# Designing a minibinder against adenosylcobinamide kinase

The target is adenosylcobinamide kinase from Clostridia: MKMVIGGAYQGKTDYAKQAYPNLVWSDGASCDLKDIFSCSGIVHFEEFVRRWIRENKAEHATDLAEQILQENPDLIVVTAEVGYGLVPVDAFERQYREAVGRICTNLAACADRVDRVQCGIGIRIK

The starting binder has 64 residues: GRRRRERRLRRLARRIEELRPRIRRGEASPAEIREFHRAADEFFAESGPSPELRELRLRLGRGN

Modelled complex:
């Protein structure tokens, strides 16, 4: 598994597409939830997690991460850095923030490579 | 105040824009690459409240 992370407007999707030019990318904002277990790469993974939690319990976020690692170990994940800034007022948004943080931490711990992108410049951090 | 903070953020943006082409050409030191990422972290963390900096944020993020 490999990960590309960055904040909004940092160029992480373009960076990932250049680094892995022959992939077919699923869009986490719109793909079927089951596609996570078979797709080659996913962009907007934080939006995939948001959609998944609406269908499932946020407390099962670690189970999702484990299942992804087991069933799709070669997946390339492009995701926003989540968990900085003010704590959301909405209860769902708080659960989401915490769940995506746990999922991404677990994925990164098992990833072969993690790149962080800022202002169009990537740096390998794992 | 606000004007001093905005001037500092614009200086960070200029430094980011100076370093980016050097990094892309392979001419930047590891220390300069770290400086680039710290400057970007500070700029984006602090510029969000300022609508005057919105277009600069978008330009920097696009990575030209």
């Amino acid at each position: 598994m490999k990960m590309v992370i960055g904040g909004a407007y940092q160029g992480k999707t373009d960076y990932a597409k250049q680094a892995y030019p022959n992939l077919v990318w699923s869009d986490g904002a719109s793909c079927d939830l089951k596609d996570i277990f078979s797709c080659s790469g996913i962009v907007h993974f934080e939006e995939f997690v948001r959609r998944w939690i609406r269908e499932n319990k946020a407390e099962h976020a670690t189970d999702l991460a484990e299942q992804i690692l087991q069933e799709n170990p070669d997946l390339i994940v492009v995701t926003a850095e989540v968990g900085y800034g003010l704590v959301p007022v909405d209860a769902f948004e708080r659960q989401y923030r915490e769940a995506v943080g746990r999922i991404c931490t677990n994925l990164a711990a098992c990833a072969d490579r993690v790149d962080r992108v800022q202002c169009g410049i990537g740096i390998r951090i794992k | 105040g606000r004007r001093r903070r905005e001037r500092r953020l614009r200086r960070l943006a200029r430094r980011i824009e100076e370093l980016r082409p050097r990094i892309r050409r392979g001419e930047a030191s590891p220390a300069e690459i770290r400086e680039f990422h710290r400057a970007a972290d500070e700029f984006f963390a602090e510029s969000g409240p300022s609508p005057e900096l919105r277009e600069l944020r978008l330009r920097l993020g696009r990575g030209n």

All structures and effects described here come from computation, and none has been measured.

## Helix 1 and the tail

What happens when the binder takes p.Arg20Thr + p.Leu60Arg + p.Arg62His? Predicted affinity decreases sharply, with no reliable binding mode. Arg20, in helix 1, normally hydrogen-bonds to the backbone of target Cys119 and rests on target Ile121, while Leu60 and Arg62 only graze the target. The shorter, polar threonine may suit Ile121 poorly, but the three effects cannot be separated.

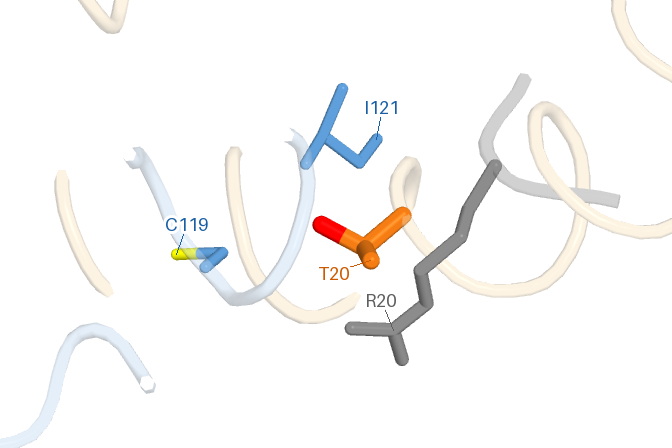
p.Arg20Thr near target Cys119 and Ile121, with the old side chain gray, the new one orange and target residues blue. Only one of the repeated predictions is pictured each time, with dashes for its possible hydrogen bonds; some don't hold up in repeat predictions, and the text doesn't count them.

How does p.Gly61Tyr fare in the binder's C-terminal tail? It brings a predicted gain and becomes the baseline. Glycine merely brushes target Tyr9, Gln10 and Cys119, whereas tyrosine packs against Tyr9, probably burying aromatic surface that glycine cannot offer. Binder His37 also gains a backbone hydrogen bond to target Gln118.

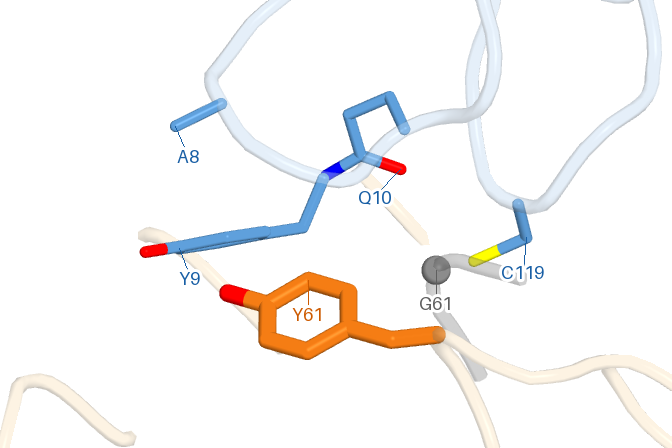
p.Gly61Tyr with target Ala8, Tyr9, Gln10 and Cys119.

## Helix 2 and its surroundings

What about p.Phe36Tyr + p.Ala40Val + p.Phe44Ile, all in helix 2? This variant is expected to reduce affinity greatly, and its placement is uncertain. In the baseline, Phe36 covers target Cys119 and Ile121, Ala40 sits against target Gln118, and Phe44 meets target Gln10 and Cys119. An added hydroxyl and two branched side chains could each upset that fit.

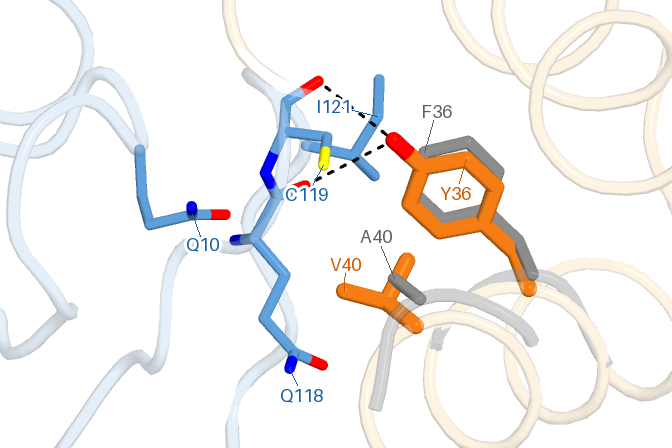
p.Phe36Tyr and p.Ala40Val with target Gln10, Gln118, Cys119 and Ile121.

Where does p.Arg20Leu + p.Arg24Ile + p.Tyr61Val lead? To a large predicted loss, with no dependable model of the complex. Both helix 1 arginines lie against target Ile121, so hydrophobic replacements are chemically reasonable. However, the variant also removes the ring that meets target Tyr9, which could mask any benefit.

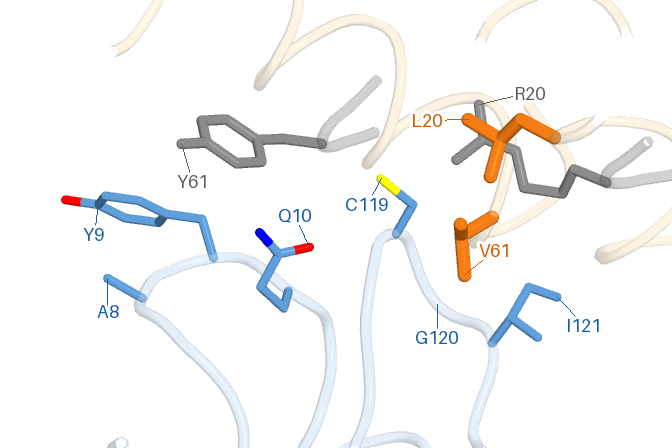
p.Arg20Leu and p.Tyr61Val, overlaid on the baseline pose, with target Ala8, Tyr9, Gln10 and Cys119 to Ile121.

What does p.Asp41Tyr do on its own? It is predicted to diminish binding severely, leaving the orientation unresolved. Asp41, in helix 2, forms a salt bridge with target Arg116 and a hydrogen bond with target Gln118. Tyrosine is uncharged and much larger, so the site likely needs a compact acidic partner.

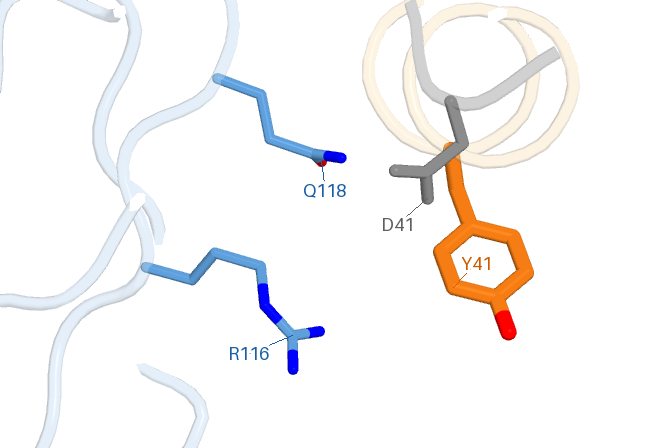
p.Asp41Tyr beside target Arg116 and Gln118.

## The binder's loops

How do two loop mutations, p.Pro49Phe + p.Asn64Pro, affect the design? Predicted affinity decreases. Neither position touches the target consistently before or after, so the contacts offer no explanation.

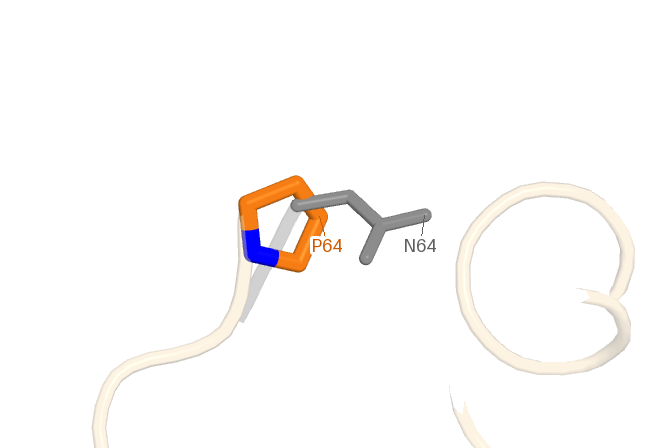
p.Asn64Pro, with no target residue near enough to draw.

## The surface facing target Cys119 and Ile121

What follows from p.Ile16Val + p.Arg20Tyr + p.Phe36Gly? The predicted loss is large, and no convincing complex emerges. Binder Ile16, in helix 1, touches target Cys119, while Arg20 and Phe36 reach both Cys119 and Ile121. Glycine strips away a whole ring and tends to destabilize helices, making it a plausible but unproven cause.

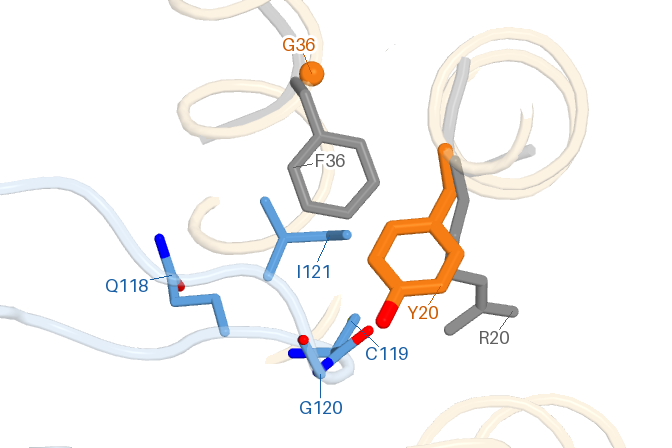
p.Arg20Tyr and p.Phe36Gly, overlaid on the baseline pose, with target Gln118 to Ile121.

And p.Phe36Asn + p.Asp41Lys + p.Leu60Trp? Predicted affinity falls steeply, without a trustworthy pose. Asparagine puts a polar amide where Phe36 covers nonpolar target side chains, and lysine brings positive charge where Asp41 pairs with target Arg116. Either could be costly, as could the extra bulk at the end of helix 3.

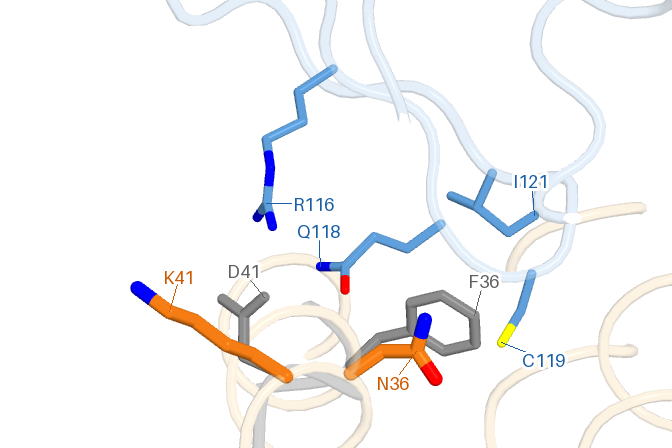
p.Phe36Asn and p.Asp41Lys, overlaid on the baseline pose, with target Arg116, Gln118, Cys119 and Ile121.

How does the binder respond to p.Ile16Thr + p.Phe36Tyr + p.Leu60Lys? The combination is expected to reduce affinity heavily, and its position on the target is doubtful. All three original residues are hydrophobic and lie on or near target Cys119. Every replacement is more polar, which may weaken this patch or the binder's own core.

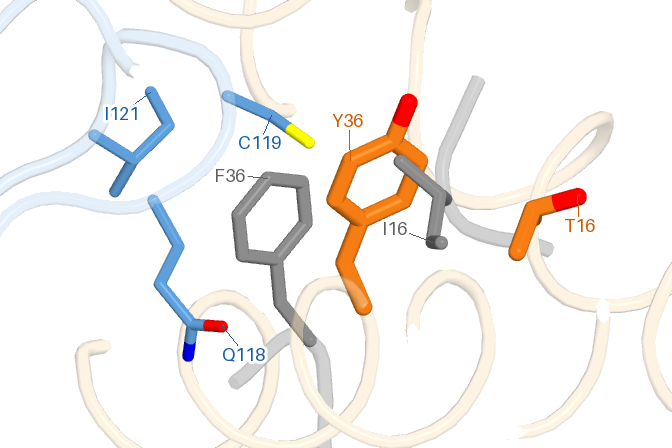
p.Phe36Tyr and p.Ile16Thr, overlaid on the baseline pose, with target Gln118, Cys119 and Ile121.

What is the effect of p.Ile23Val + p.Phe44Gln + p.Tyr61Val? A large predicted loss results, with no settled binding mode. The variant trims binder Ile23, which contacts target Ile121, and removes the rings facing target Gln10, Cys119 and Tyr9. Reduced packing across the interface is a reasonable inference.

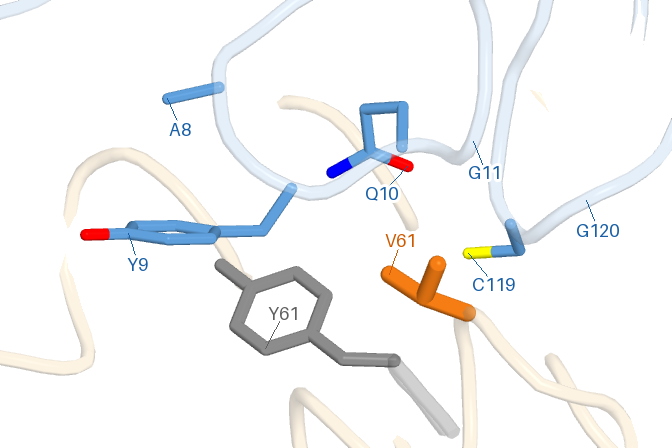
p.Tyr61Val with target Ala8 to Gly11, Cys119 and Gly120.

## Position 37 and the C-terminus

What comes of p.Ile33Val + p.His37Ser + p.Asn64Pro? Predicted affinity increases, and all three mutations enter the baseline. In helix 2, Val33 keeps the contact with target Ile123. Ser37 preserves histidine's hydrogen bonds to target Gln118 but gives up its packing on Gln118, Ile121 and Ile123, while binder Phe36 trades target Cys119 for Gln118.

The tail now makes backbone-to-backbone hydrogen bonds, Gly63 with target Gly11 and Pro64 with target Lys12 and Thr13. Since Pro64 makes no steady contact when paired with p.Pro49Phe, its role seems to depend on context, and no single mutation can claim the gain.

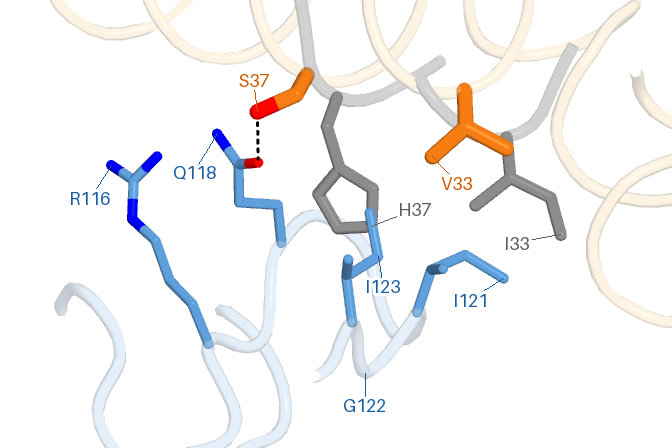
p.His37Ser and p.Ile33Val with target Arg116, Gln118 and Ile121 to Ile123.

How does p.Ser37Met + p.Arg62Tyr + p.Pro64Glu compare? It is predicted to diminish binding greatly, and the complex cannot be modelled with confidence. Methionine lacks the hydroxyl that serine offers target Gln118. The other mutations may disturb the tail, where Arg62 skims target Tyr9 and Pro64 bonds to the target backbone.

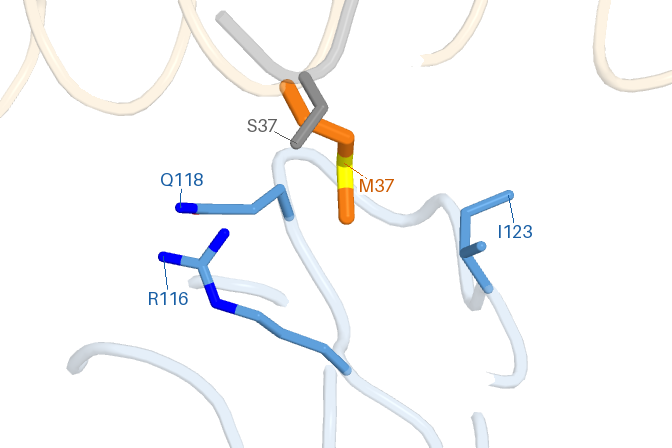
p.Ser37Met with target Arg116, Gln118 and Ile123.

What does p.Ser37Leu + p.Pro64Tyr bring? Predicted affinity drops sharply, with the pose in doubt. Leucine's side chain cannot hydrogen-bond to target Gln118 as serine and histidine can. Tyrosine may also lack the rigidity that helps Pro64 sit against target Lys12 and Thr13.

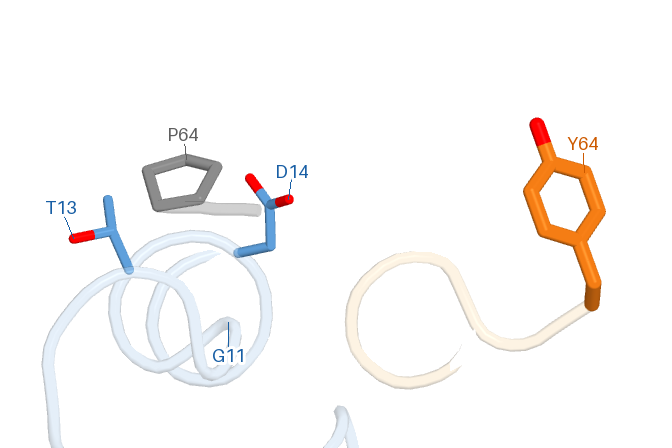
p.Pro64Tyr, overlaid on the baseline pose, with target Gly11, Thr13 and Asp14.

What if helix 2 carries p.Phe36Asn + p.Ser37Leu + p.Ala40His? The result is a large predicted loss and no credible placement. All three positions contact target Gln118 in the baseline. Together, the mutations remove a ring, take away a hydroxyl and probably crowd the space that alanine fits.

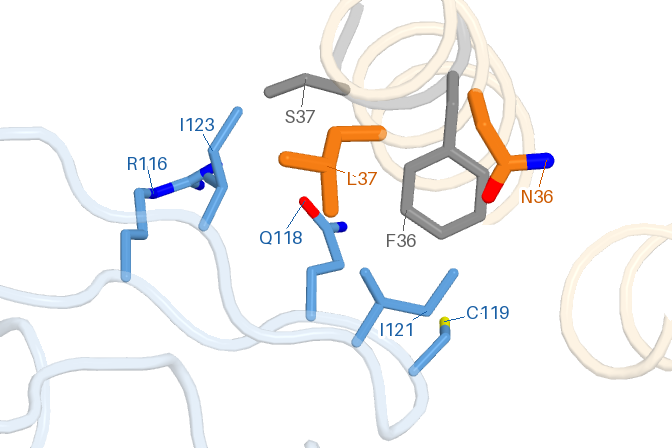
p.Ser37Leu and p.Phe36Asn with target Arg116, Gln118, Cys119, Ile121 and Ile123.

## Helix 1 and the chain ends

How does p.Gly1Ser + p.Arg20Val turn out? It is expected to enhance affinity, so both mutations join the baseline. Val20 loses arginine's hydrogen bond to the target Cys119 backbone but still packs on target Ile121, and binder Phe36 regains contact with Cys119. Position 1 has no steady target contact either way, making valine the likelier contributor, though it is not tested alone. The hydrogen bond thus appears dispensable, and the losses with threonine, leucine and tyrosine here may reflect their accompanying mutations.

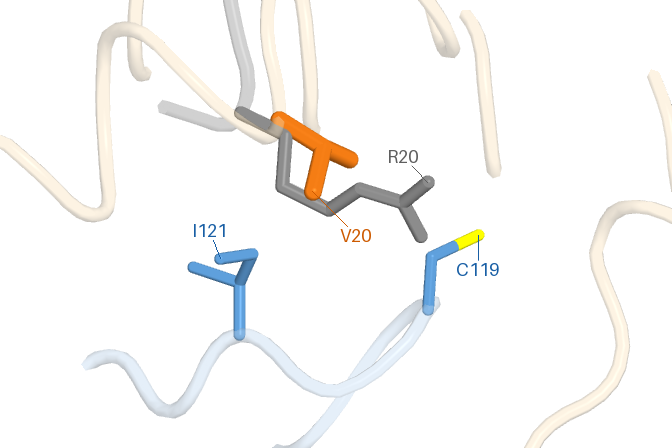
p.Arg20Val beside target Cys119 and Ile121.

What happens with p.Ile16Phe + p.Gly63Tyr? Predicted affinity decreases greatly, and no reliable arrangement is found. Binder Ile16 now only grazes target Cys119, while Gly63 hydrogen-bonds to the backbone of target Gly11. Tyrosine may obstruct that close approach, or phenylalanine may disturb the packing of helix 1.

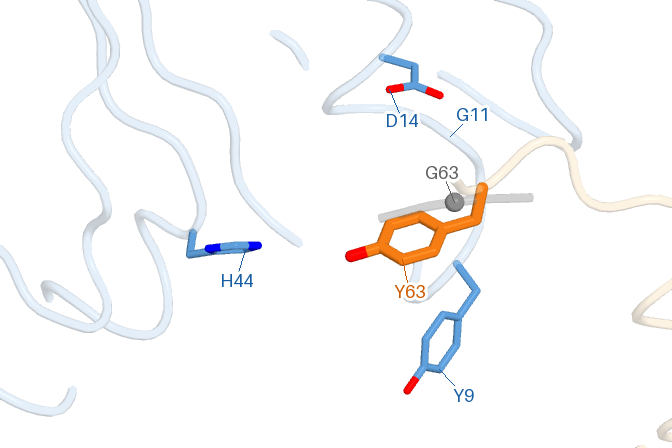
p.Gly63Tyr with target Tyr9, Gly11, Asp14 and His44.

## What the target asks of a binder

The best design carries p.Gly1Ser + p.Arg20Val + p.Ile33Val + p.His37Ser + p.Gly61Tyr + p.Asn64Pro, with a confidently modelled interface and a large predicted gain over the start.

Its sequence is: SRRRRERRLRRLARRIEELVPRIRRGEASPAEVREFSRAADEFFAESGPSPELRELRLRLYRGP

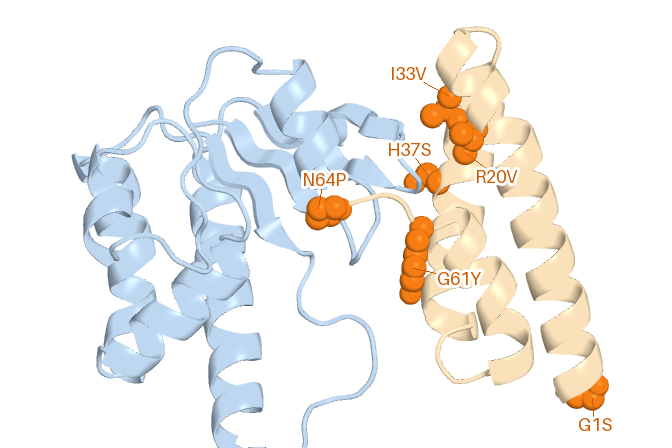
The final complex, with the target pale blue, the binder pale orange and side chains that differ from the start as orange spheres.

The predictions favor nonpolar packing beside a small polar network. Binder Val20, Ile23, Arg24 and Phe36 cover target Ile121, Val33 meets target Ile123, and the rings of Phe36 and Phe44 rest on target Cys119. Target Arg116 and Gln118 are best served by an acid at binder position 41, a small hydrogen-bonding side chain at 37 and alanine at 40.

In the tail, the models favor an aromatic residue at 61 against target Tyr9. Binder Arg62, Gly63 and Pro64 then hydrogen-bond through their backbone to target Tyr9, Gly11, Lys12 and Thr13, with Arg62 also packing on target Gln10 and Cys119.

The clearest predicted warning is against exchanging Asp41 for a bulky, neutral residue. Replacing Phe36 or Phe44, making position 37 hydrophobic, shrinking Tyr61 and enlarging Ala40 or Gly63 also look unfavorable, although that evidence comes from combined mutations.